Mutating a minibinder against a winged helix DNA-binding protein

The binder covers a mostly helical surface of its target, a winged helix DNA-binding protein, where nonpolar side chains lie among charged ones. It is a 74-residue minibinder that meets this surface with two helices. Every structure and binding outcome here is a model's output rather than a measurement.

Target sequence: MTSPAAVQGTDPGEALAPSELRYLVLAAQREGNRALMRLLGPLDLTPSQAEILLVLDEFGPLTLRHVGEMIVCEAGSPSRIVDVLAKRRLIRRRTLAADRRSVQLELTEAGAALVPHLKEIENGLDQHAAAVLSPEEQAAVGAALRKFLAGTGSEGVFERRFAGKRHHAQ

Starting binder, the first lead: DDDDDDDDDDARMLKELLLIFNFLIFLYFFIENNDDGDDDSPLSKEEARELYRELEKIFRKLFRKFLKKIEKKS

This is the structural model for those sequences.
């Protein structure tokens, strides 16, 4: 049995330091966010505003609390983002007939008209990722990131957003 | 009491504006994905950037005006 020539005193390409991993995750998120900001710019929408519109399209109507449970917003309060969208008439508030104190959020006709175009942006970004990463690489990265997110609020958001889609794919 | 034609015009205007926005999405990915040396492309990358800038400017003005209009209908 020969000694591993690992030996020659270098170990540069086989392991990624935790700090390097942390920085790559940050950089990937920031580059994705920049692309979203550029694509959403003509609509005067932020990525967080677009996320709420997409959530309300798929899961609405929702209370403010439930919207907060469906997004991975890093900055700002869902309440402030909802206020901006309501002022722009892209969403509206509605009381439930059974409980007038319970306020639900839903898309207006204008908000709903934007959704197919937001999905087209997402499709373009998804196609770019698919051109760069093989399905095997995507699965490996996804598995690693899900381990990293385990026990966090973001894990719960991910599961709520995508559980139904995985059922239909099966 | 209100003019129902106004609501129908708003929906039509929004759909027409969003066709322009679809073209902006196309131009964005065209610019990001193409090399200037692609002879089969109907637009150079530089022509696409210039068209994007002009159309984005026009679209932003029209879209902001549309949103102001529907905000006033409170």
């Amino acid at each position: 049995m020969t000694s591993p020539a690992a030996v020659q005193g270098t170990d540069p390409g086989e392991a990624l330091a935790p700090s390097e991993l942390r920085y790559l995750v940050l950089a990937a998120q920031r580059e994705g966010n920049r692309a979203l900001m550029r694509l959403l710019g003509p609509l005067d929408l932020t990525p967080s505003q677009a996320e709420i519109l997409l959530v309300l399209d798929e899961f609405g109507p929702l209370t403010l609390r439930h919207v907060g449970e469906m997004i991975v917003c890093e900055a700002g309060s869902p309440s402030r983002i909802v206020d901006v969208l309501a002022k722009r008439r892209l969403i509206r508030r509605r009381t439930l007939a059974a409980d007038r104190r319970s306020v639900q959020l839903e898309l207006t006709e204008a908000g709903a008209a934007l959704v197919p175009h937001l999905k087209e942006i997402e499709n373009g970004l998804d196609q770019h990722a698919a051109a760069v990463l093989s399905p095997e690489e995507q699965a490996a990265v996804g598995a690693a990131l899900r381990k990293f997110l385990a026990g966090t609020g973001s894990e719960g958001v991910f599961e709520r957003r995508f559980a139904g889609k995985r059922h239909h794919a099966q | 009491d209100d003019d129902d034609d106004d609501d129908d015009d708003d929906a039509r205007m929004l759909k027409e504006l969003l066709l322009i926005f679809n073209f902006l999405i196309f131009l964005y990915f065209f610019i990001e994905n193409n090399d200037d040396g692609d002879d089969d492309s109907p637009l150079s990358k530089e022509e696409a950037r210039e068209l994007y800038r002009e159309l984005e400017k026009i679209f932003r003005k029209l879209f902001r005006k549309f949103l102001k209009k529907i905000e006033k209908k409170s």

1. Q: Binder Asn22, in helix 1, grazes target His117. Does Asn22→Tyr make the binder less effective in predicted binding? A: No, about equally effective, so the current lead stays. Tyr22 makes a backbone hydrogen bond to target Glu120, but binder Asp10 comes near the like-charged target Glu109, which may offset any gain.

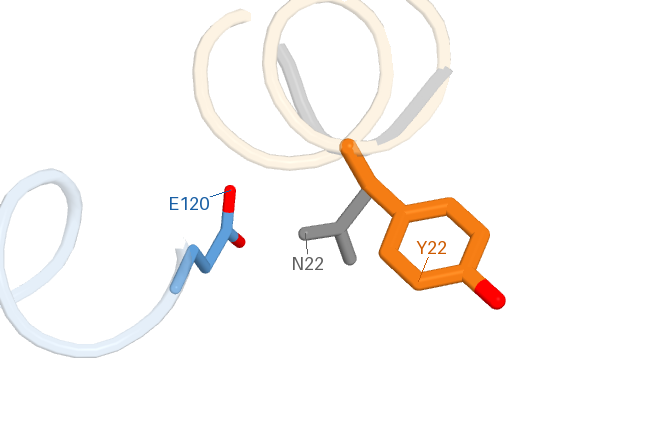
Asn22→Tyr beside target Glu120, with the old side chain gray, the new one orange and target residues blue. Each close-up shows one of several predicted models, with close polar atoms joined by dashes; some don't hold up in repeat predictions, and the text doesn't count them.

2. Q: In helix 1, binder Ile25 rests against target Glu120 and Ile121, and binder Phe29 against Leu39, Gly124 and Leu125. Would the binder be expected to bind better or worse after Ile25→Tyr + Phe29→Tyr? A: Far worse, and the pair is dropped. No reliable bound arrangement emerges. Extra bulk or buried hydroxyls may suit this largely nonpolar patch poorly, though neither mutation is tested alone.

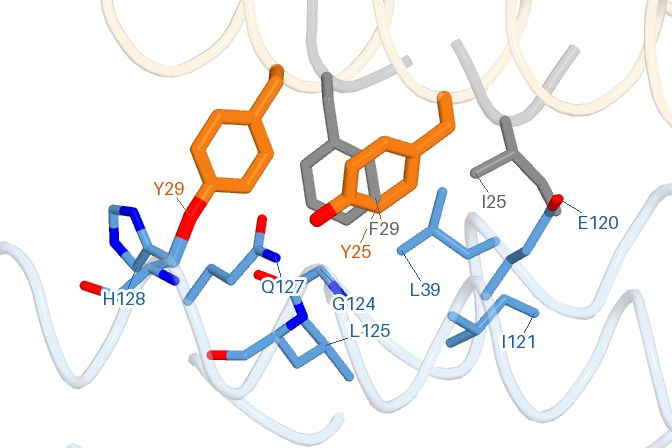
Ile25→Tyr + Phe29→Tyr, with target Leu39, Glu120, Ile121, Gly124 and Leu125.

3. Q: Binder Ile25 contacts target Glu120 and Ile121, while the binder's terminal Ser74 hydrogen-bonds to target Arg89. Claim: the Ile25→Val + Ser74→Gln variant and the current lead are predicted to bind about equally. True or false? A: False; the variant is predicted to bind better and becomes the current lead. Val25 meets target Leu39. Gln74 lies against target Thr108 and hydrogen-bonds to the backbone of Arg89, Glu109 and Ala110, and binder Glu71 gains a salt bridge to that arginine. Glutamine's reach and valine's compactness could each help, but the credit cannot be divided.

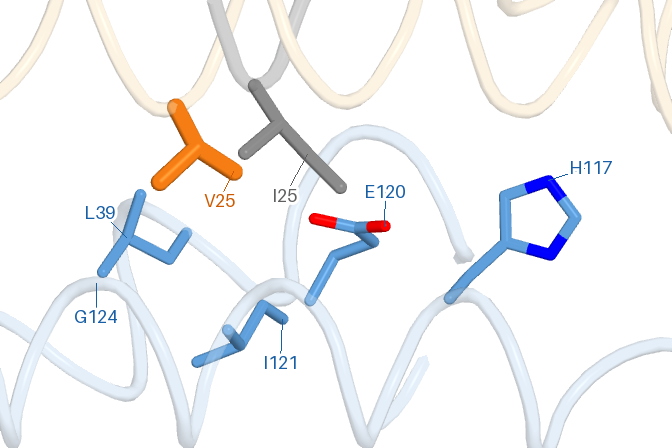
Ile25→Val, with target Leu39, His117, Glu120, Ile121 and Gly124.

4. Q: Binder Tyr28, in helix 1, covers target Ala35, Arg38 and Leu39; binder Tyr52, in helix 2, only brushes Arg38 and Pro42. In your opinion, does Tyr28→Ala + Tyr52→Val push predicted affinity up or down? A: Down sharply, so the current lead stands. The variant finds no dependable placement. Losing the broad ring of Tyr28 is a plausible cause, although Tyr52 could matter too.

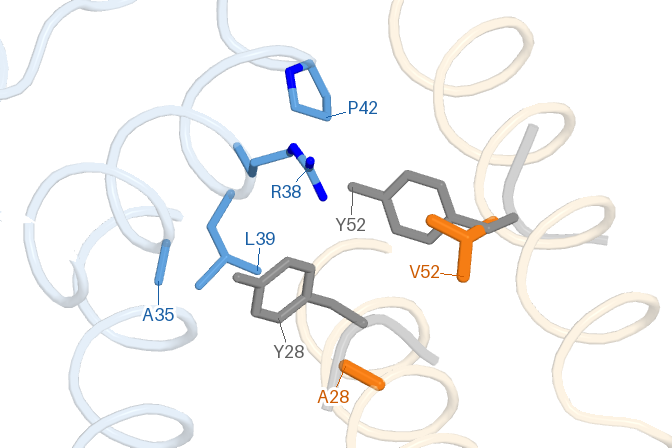
Tyr28→Ala + Tyr52→Val, overlaid on the earlier pose beside target Ala35, Arg38, Leu39 and Pro42.

5. Q: Binder Gln74 hydrogen-bonds to the target backbone at Arg89, Glu109 and Ala110. Up, down or flat: modelled binding after Gln74→Tyr? A: Down, and glutamine stays. Tyr74 makes only a backbone hydrogen bond to target Arg89, and contacts shift along helix 1. A rigid ring probably cannot reproduce the bonding of a flexible side chain tipped with an amide.

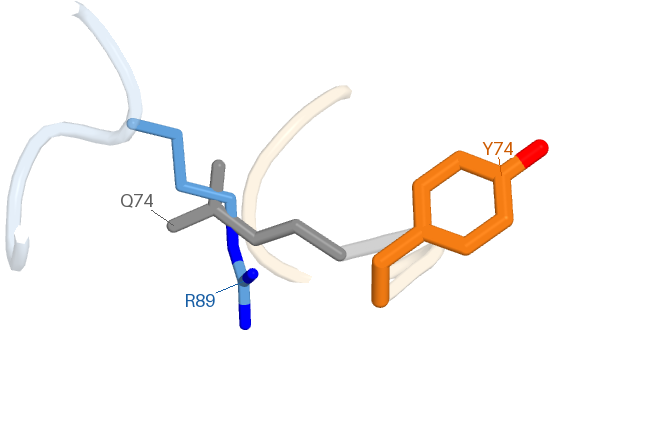
Gln74→Tyr, with target Arg89.

6. Q: Binder Tyr28 lies over target Ala35, Arg38 and Leu39, and binder Glu71, in helix 2, pairs with target Arg89. Does Tyr28→Met + Glu71→Trp render predicted binding less effective? A: Yes, much less, and neither is kept. The binder docks differently, with Met28 at target Glu109 and Ala110, and Trp71 at target Leu39, Gly124, Leu125 and His128. Removing one aromatic anchor and adding another elsewhere may encourage this rearrangement.

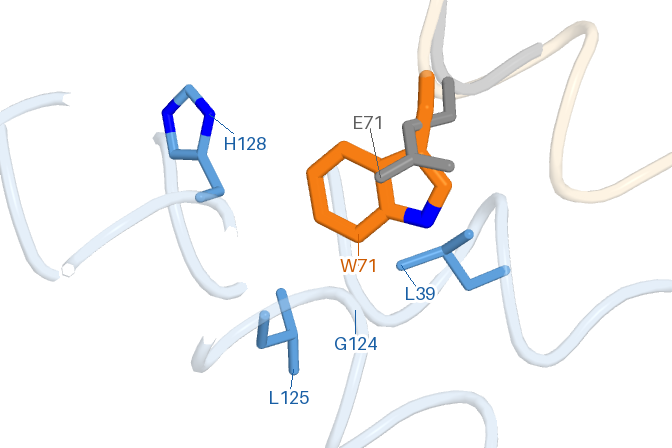
Glu71→Trp in the variant's pose, with target Leu39, Gly124, Leu125 and His128.

7. Q: Binder Phe21, in helix 1, nestles among target Pro42, Leu43, His117, Glu120 and Ile121. Binder Arg60, in helix 2, touches target Pro42, hydrogen-bonds to the Gly41 backbone and forms a salt bridge with Asp44. Would computed binding be better or worse after Phe21→Leu + Arg60→Pro? A: Worse, leaving the current lead in place. Leu21 no longer reaches target Pro42 or Leu43, and Pro60 keeps only the Pro42 contact. Leucine may underfill the site, and proline may distort the helix; either could be responsible.

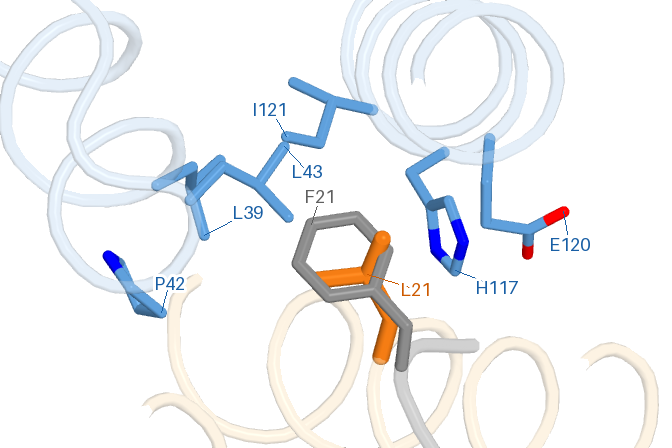
Phe21→Leu, with target Pro42, Leu43, His117, Glu120 and Ile121.

8. Q: In helix 1, binder Val25 touches target Leu39, and binder Glu32 skims target Arg34. Claim: the Val25→Tyr + Glu32→Arg variant roughly matches the current lead in predicted binding. True or false? A: False; it fares far worse and is set aside. No convincing complex is obtained. Round 2 also placed tyrosine at position 25, which suggests crowding there, although a second mutation clouds each case.

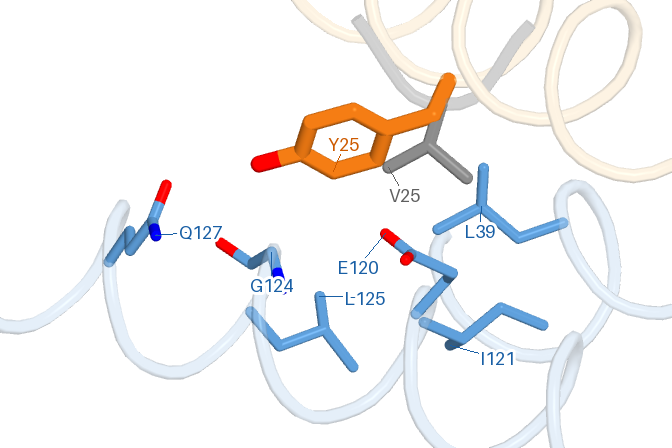
Val25→Tyr, with target Leu39, Glu120, Ile121, Gly124 and Leu125.

9. Q: Binder Arg64, in helix 2, forms a salt bridge with target Asp44. Do you think Arg64→Tyr pushes modelled affinity up or down? A: Neither, it seems, and the current lead is unchanged. Tyr64 has no lasting target contact, and binder Arg60 also loses its bridge to Asp44. These charge pairs apparently add little, perhaps because water competes for them.

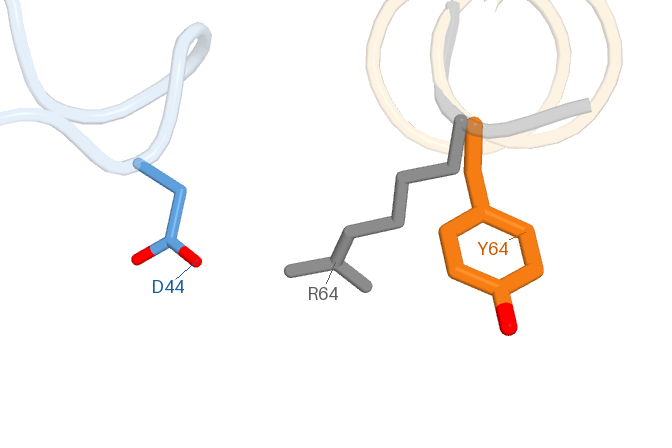
Arg64→Tyr, with target Asp44.

10. Q: Binder Glu71 leans on target Arg89 and forms a salt bridge with it. Up, down or flat: predicted binding after Glu71→Ile? A: Up, and this variant becomes the current lead. Ile71 gives up the bridge but touches both Arg89 and Ala110 of the target. A modest nonpolar side chain probably suits the alanine methyl group and the hydrocarbon stem of arginine.

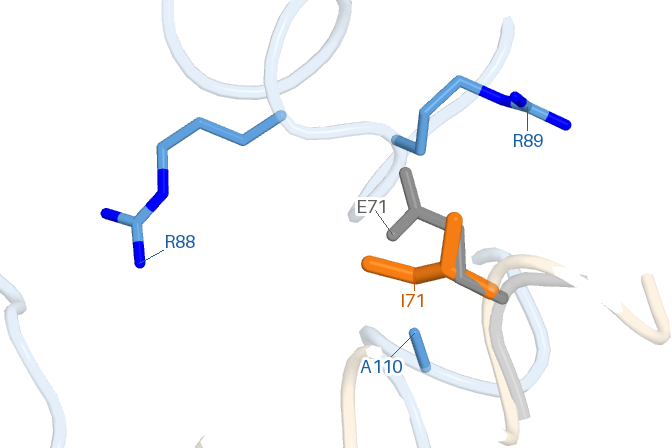
Glu71→Ile, with target Arg88, Arg89 and Ala110.

11. Q: In helix 1, binder Leu17 scarcely reaches target His117, and binder Phe30 has no persistent target contact. Is Leu17→Ala + Phe30→Tyr expected to make binding less effective? A: Yes, far less, so both are discarded. Neither new residue engages the target steadily. Binder Leu18 loses target Pro116, and binder Phe21 and Asn22 lose Glu120, while other contacts form. Helix 1 may have shifted.

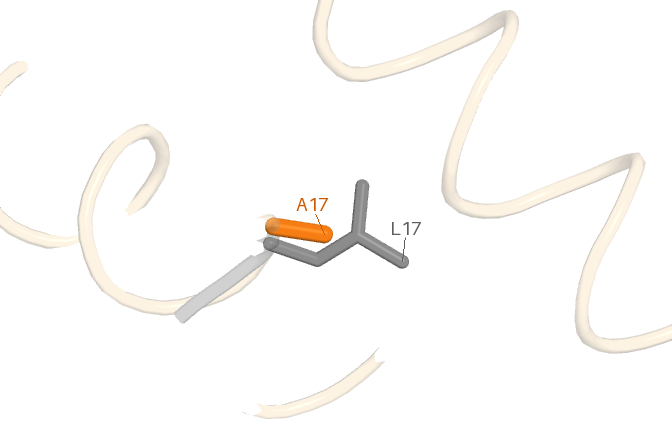
Leu17→Ala, with no target residue near enough to draw.

12. Q: Binder Ile70, in helix 2, sits against target Glu109 and Ala110. Would predicted binding be better or worse after Ile70→Leu? A: Neither, it should be similar, and isoleucine stays. Leu70 retains the contact with target Ala110. This spot seems to accept either of these equally sized nonpolar side chains.

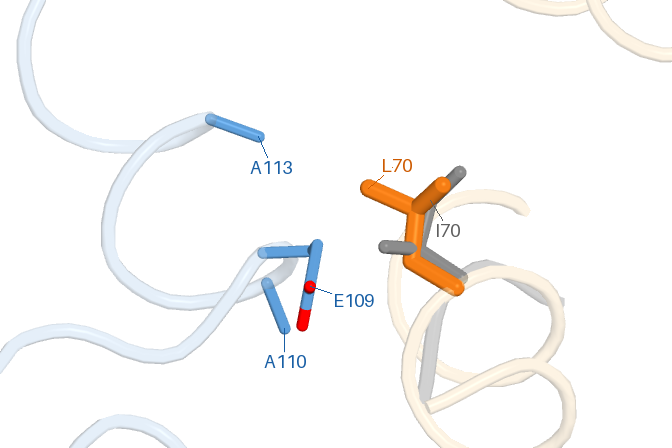
Ile70→Leu, with target Glu109, Ala110 and Ala113.

13. Q: Binder Lys73, late in helix 2, has no regular partner on the target. Claim: the Lys73→Arg variant and the current lead have about equal computed affinity. True or false? A: True, and the current lead remains. Arg73 finds no steady partner either, so an exchange that preserves the charge probably alters little.

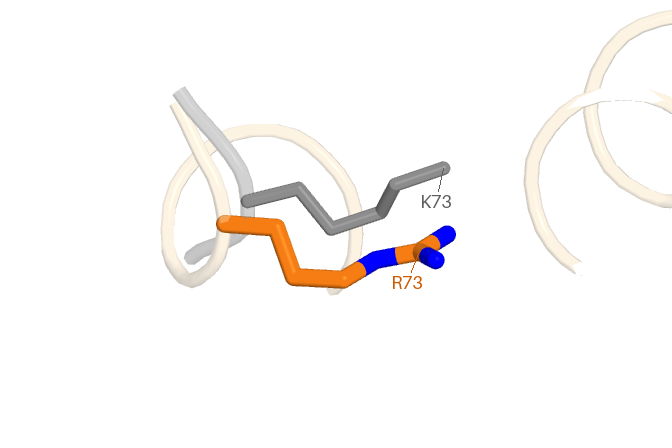
Lys73→Arg, with no target residue close enough to show.

14. Q: Binder Leu17 makes only glancing contact with target His117. Would you say Leu17→Ala alone pushes predicted affinity up or down? A: Down steeply, and leucine is retained. Ala17 has no stable target contact, and the contacts with target Pro116 and Glu120 disappear as in round 11. This mutation is therefore enough for a large loss without Phe30→Tyr. Its direct contacts do not explain why; leucine may brace the binder's own helices.

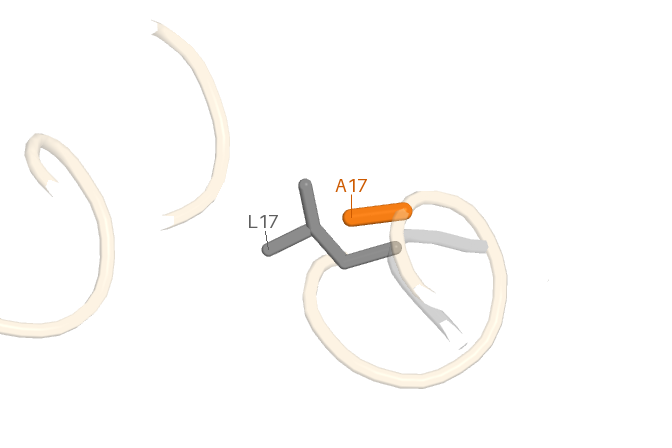
Leu17→Ala in the variant's pose, with no target residue within drawing range.

15. Q: Binder Ile70 contacts target Glu109 and Ala110, while binder Lys73 lacks a steady partner. Up, down or flat: expected binding after Ile70→Leu + Lys73→Arg? A: Flat, so neither is carried forward. Leu70 touches the same target residues, and Arg73 forms a salt bridge with target Glu109. As in round 9, a charge pair appears to count for little.

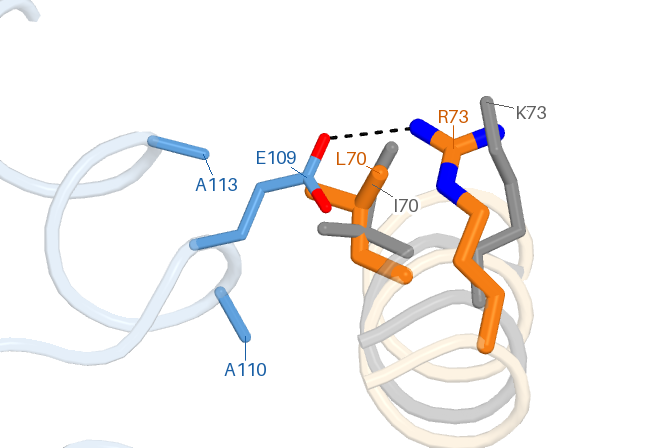
Ile70→Leu + Lys73→Arg, with target Glu109, Ala110 and Ala113.

The best design overall comes from round 10. It carries Ile25→Val + Glu71→Ile + Ser74→Gln and is predicted to bind far better than the starting binder.

Final sequence: DDDDDDDDDDARMLKELLLIFNFLVFLYFFIENNDDGDDDSPLSKEEARELYRELEKIFRKLFRKFLKKIIKKQ

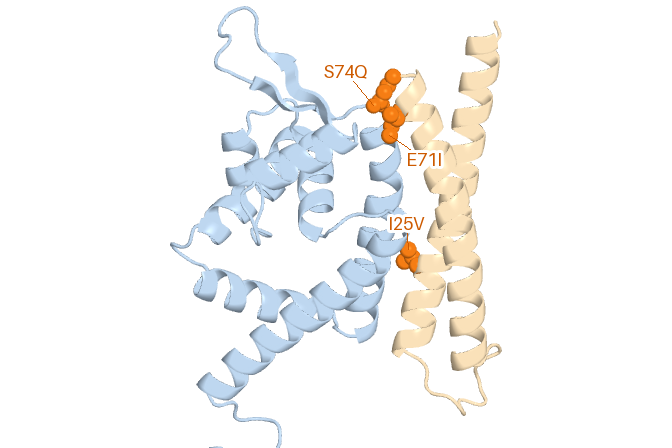
The whole final complex, with the target pale blue, the binder pale orange and side chains that differ from the start as orange spheres.

The predictions favor a largely nonpolar binding face. On binder helix 1, aromatic Phe21, Tyr28 and Phe29 and compact Val25 cover the target around Leu39, Pro42, Leu43, Ile121 and Leu125, although the evidence for each comes from paired mutations. On helix 2, Phe59 and Phe63 meet target Leu43 and His117 but are never varied. Near target Arg89 and Ala110, the predictions favor a medium nonpolar side chain at binder position 71 and a glutamine at 74 that can bond to the target backbone. Position 70 accepts isoleucine or leucine, and salt bridges to target Asp44 or Glu109 seem optional.

The predictions also favor keeping binder Leu17, despite its marginal contact with the target. They argue against alanine there and tyrosine at 74, and, less certainly, against tyrosine at 25 or 29, loss of the rings at 21 or 28, proline at 60 and tryptophan at 71.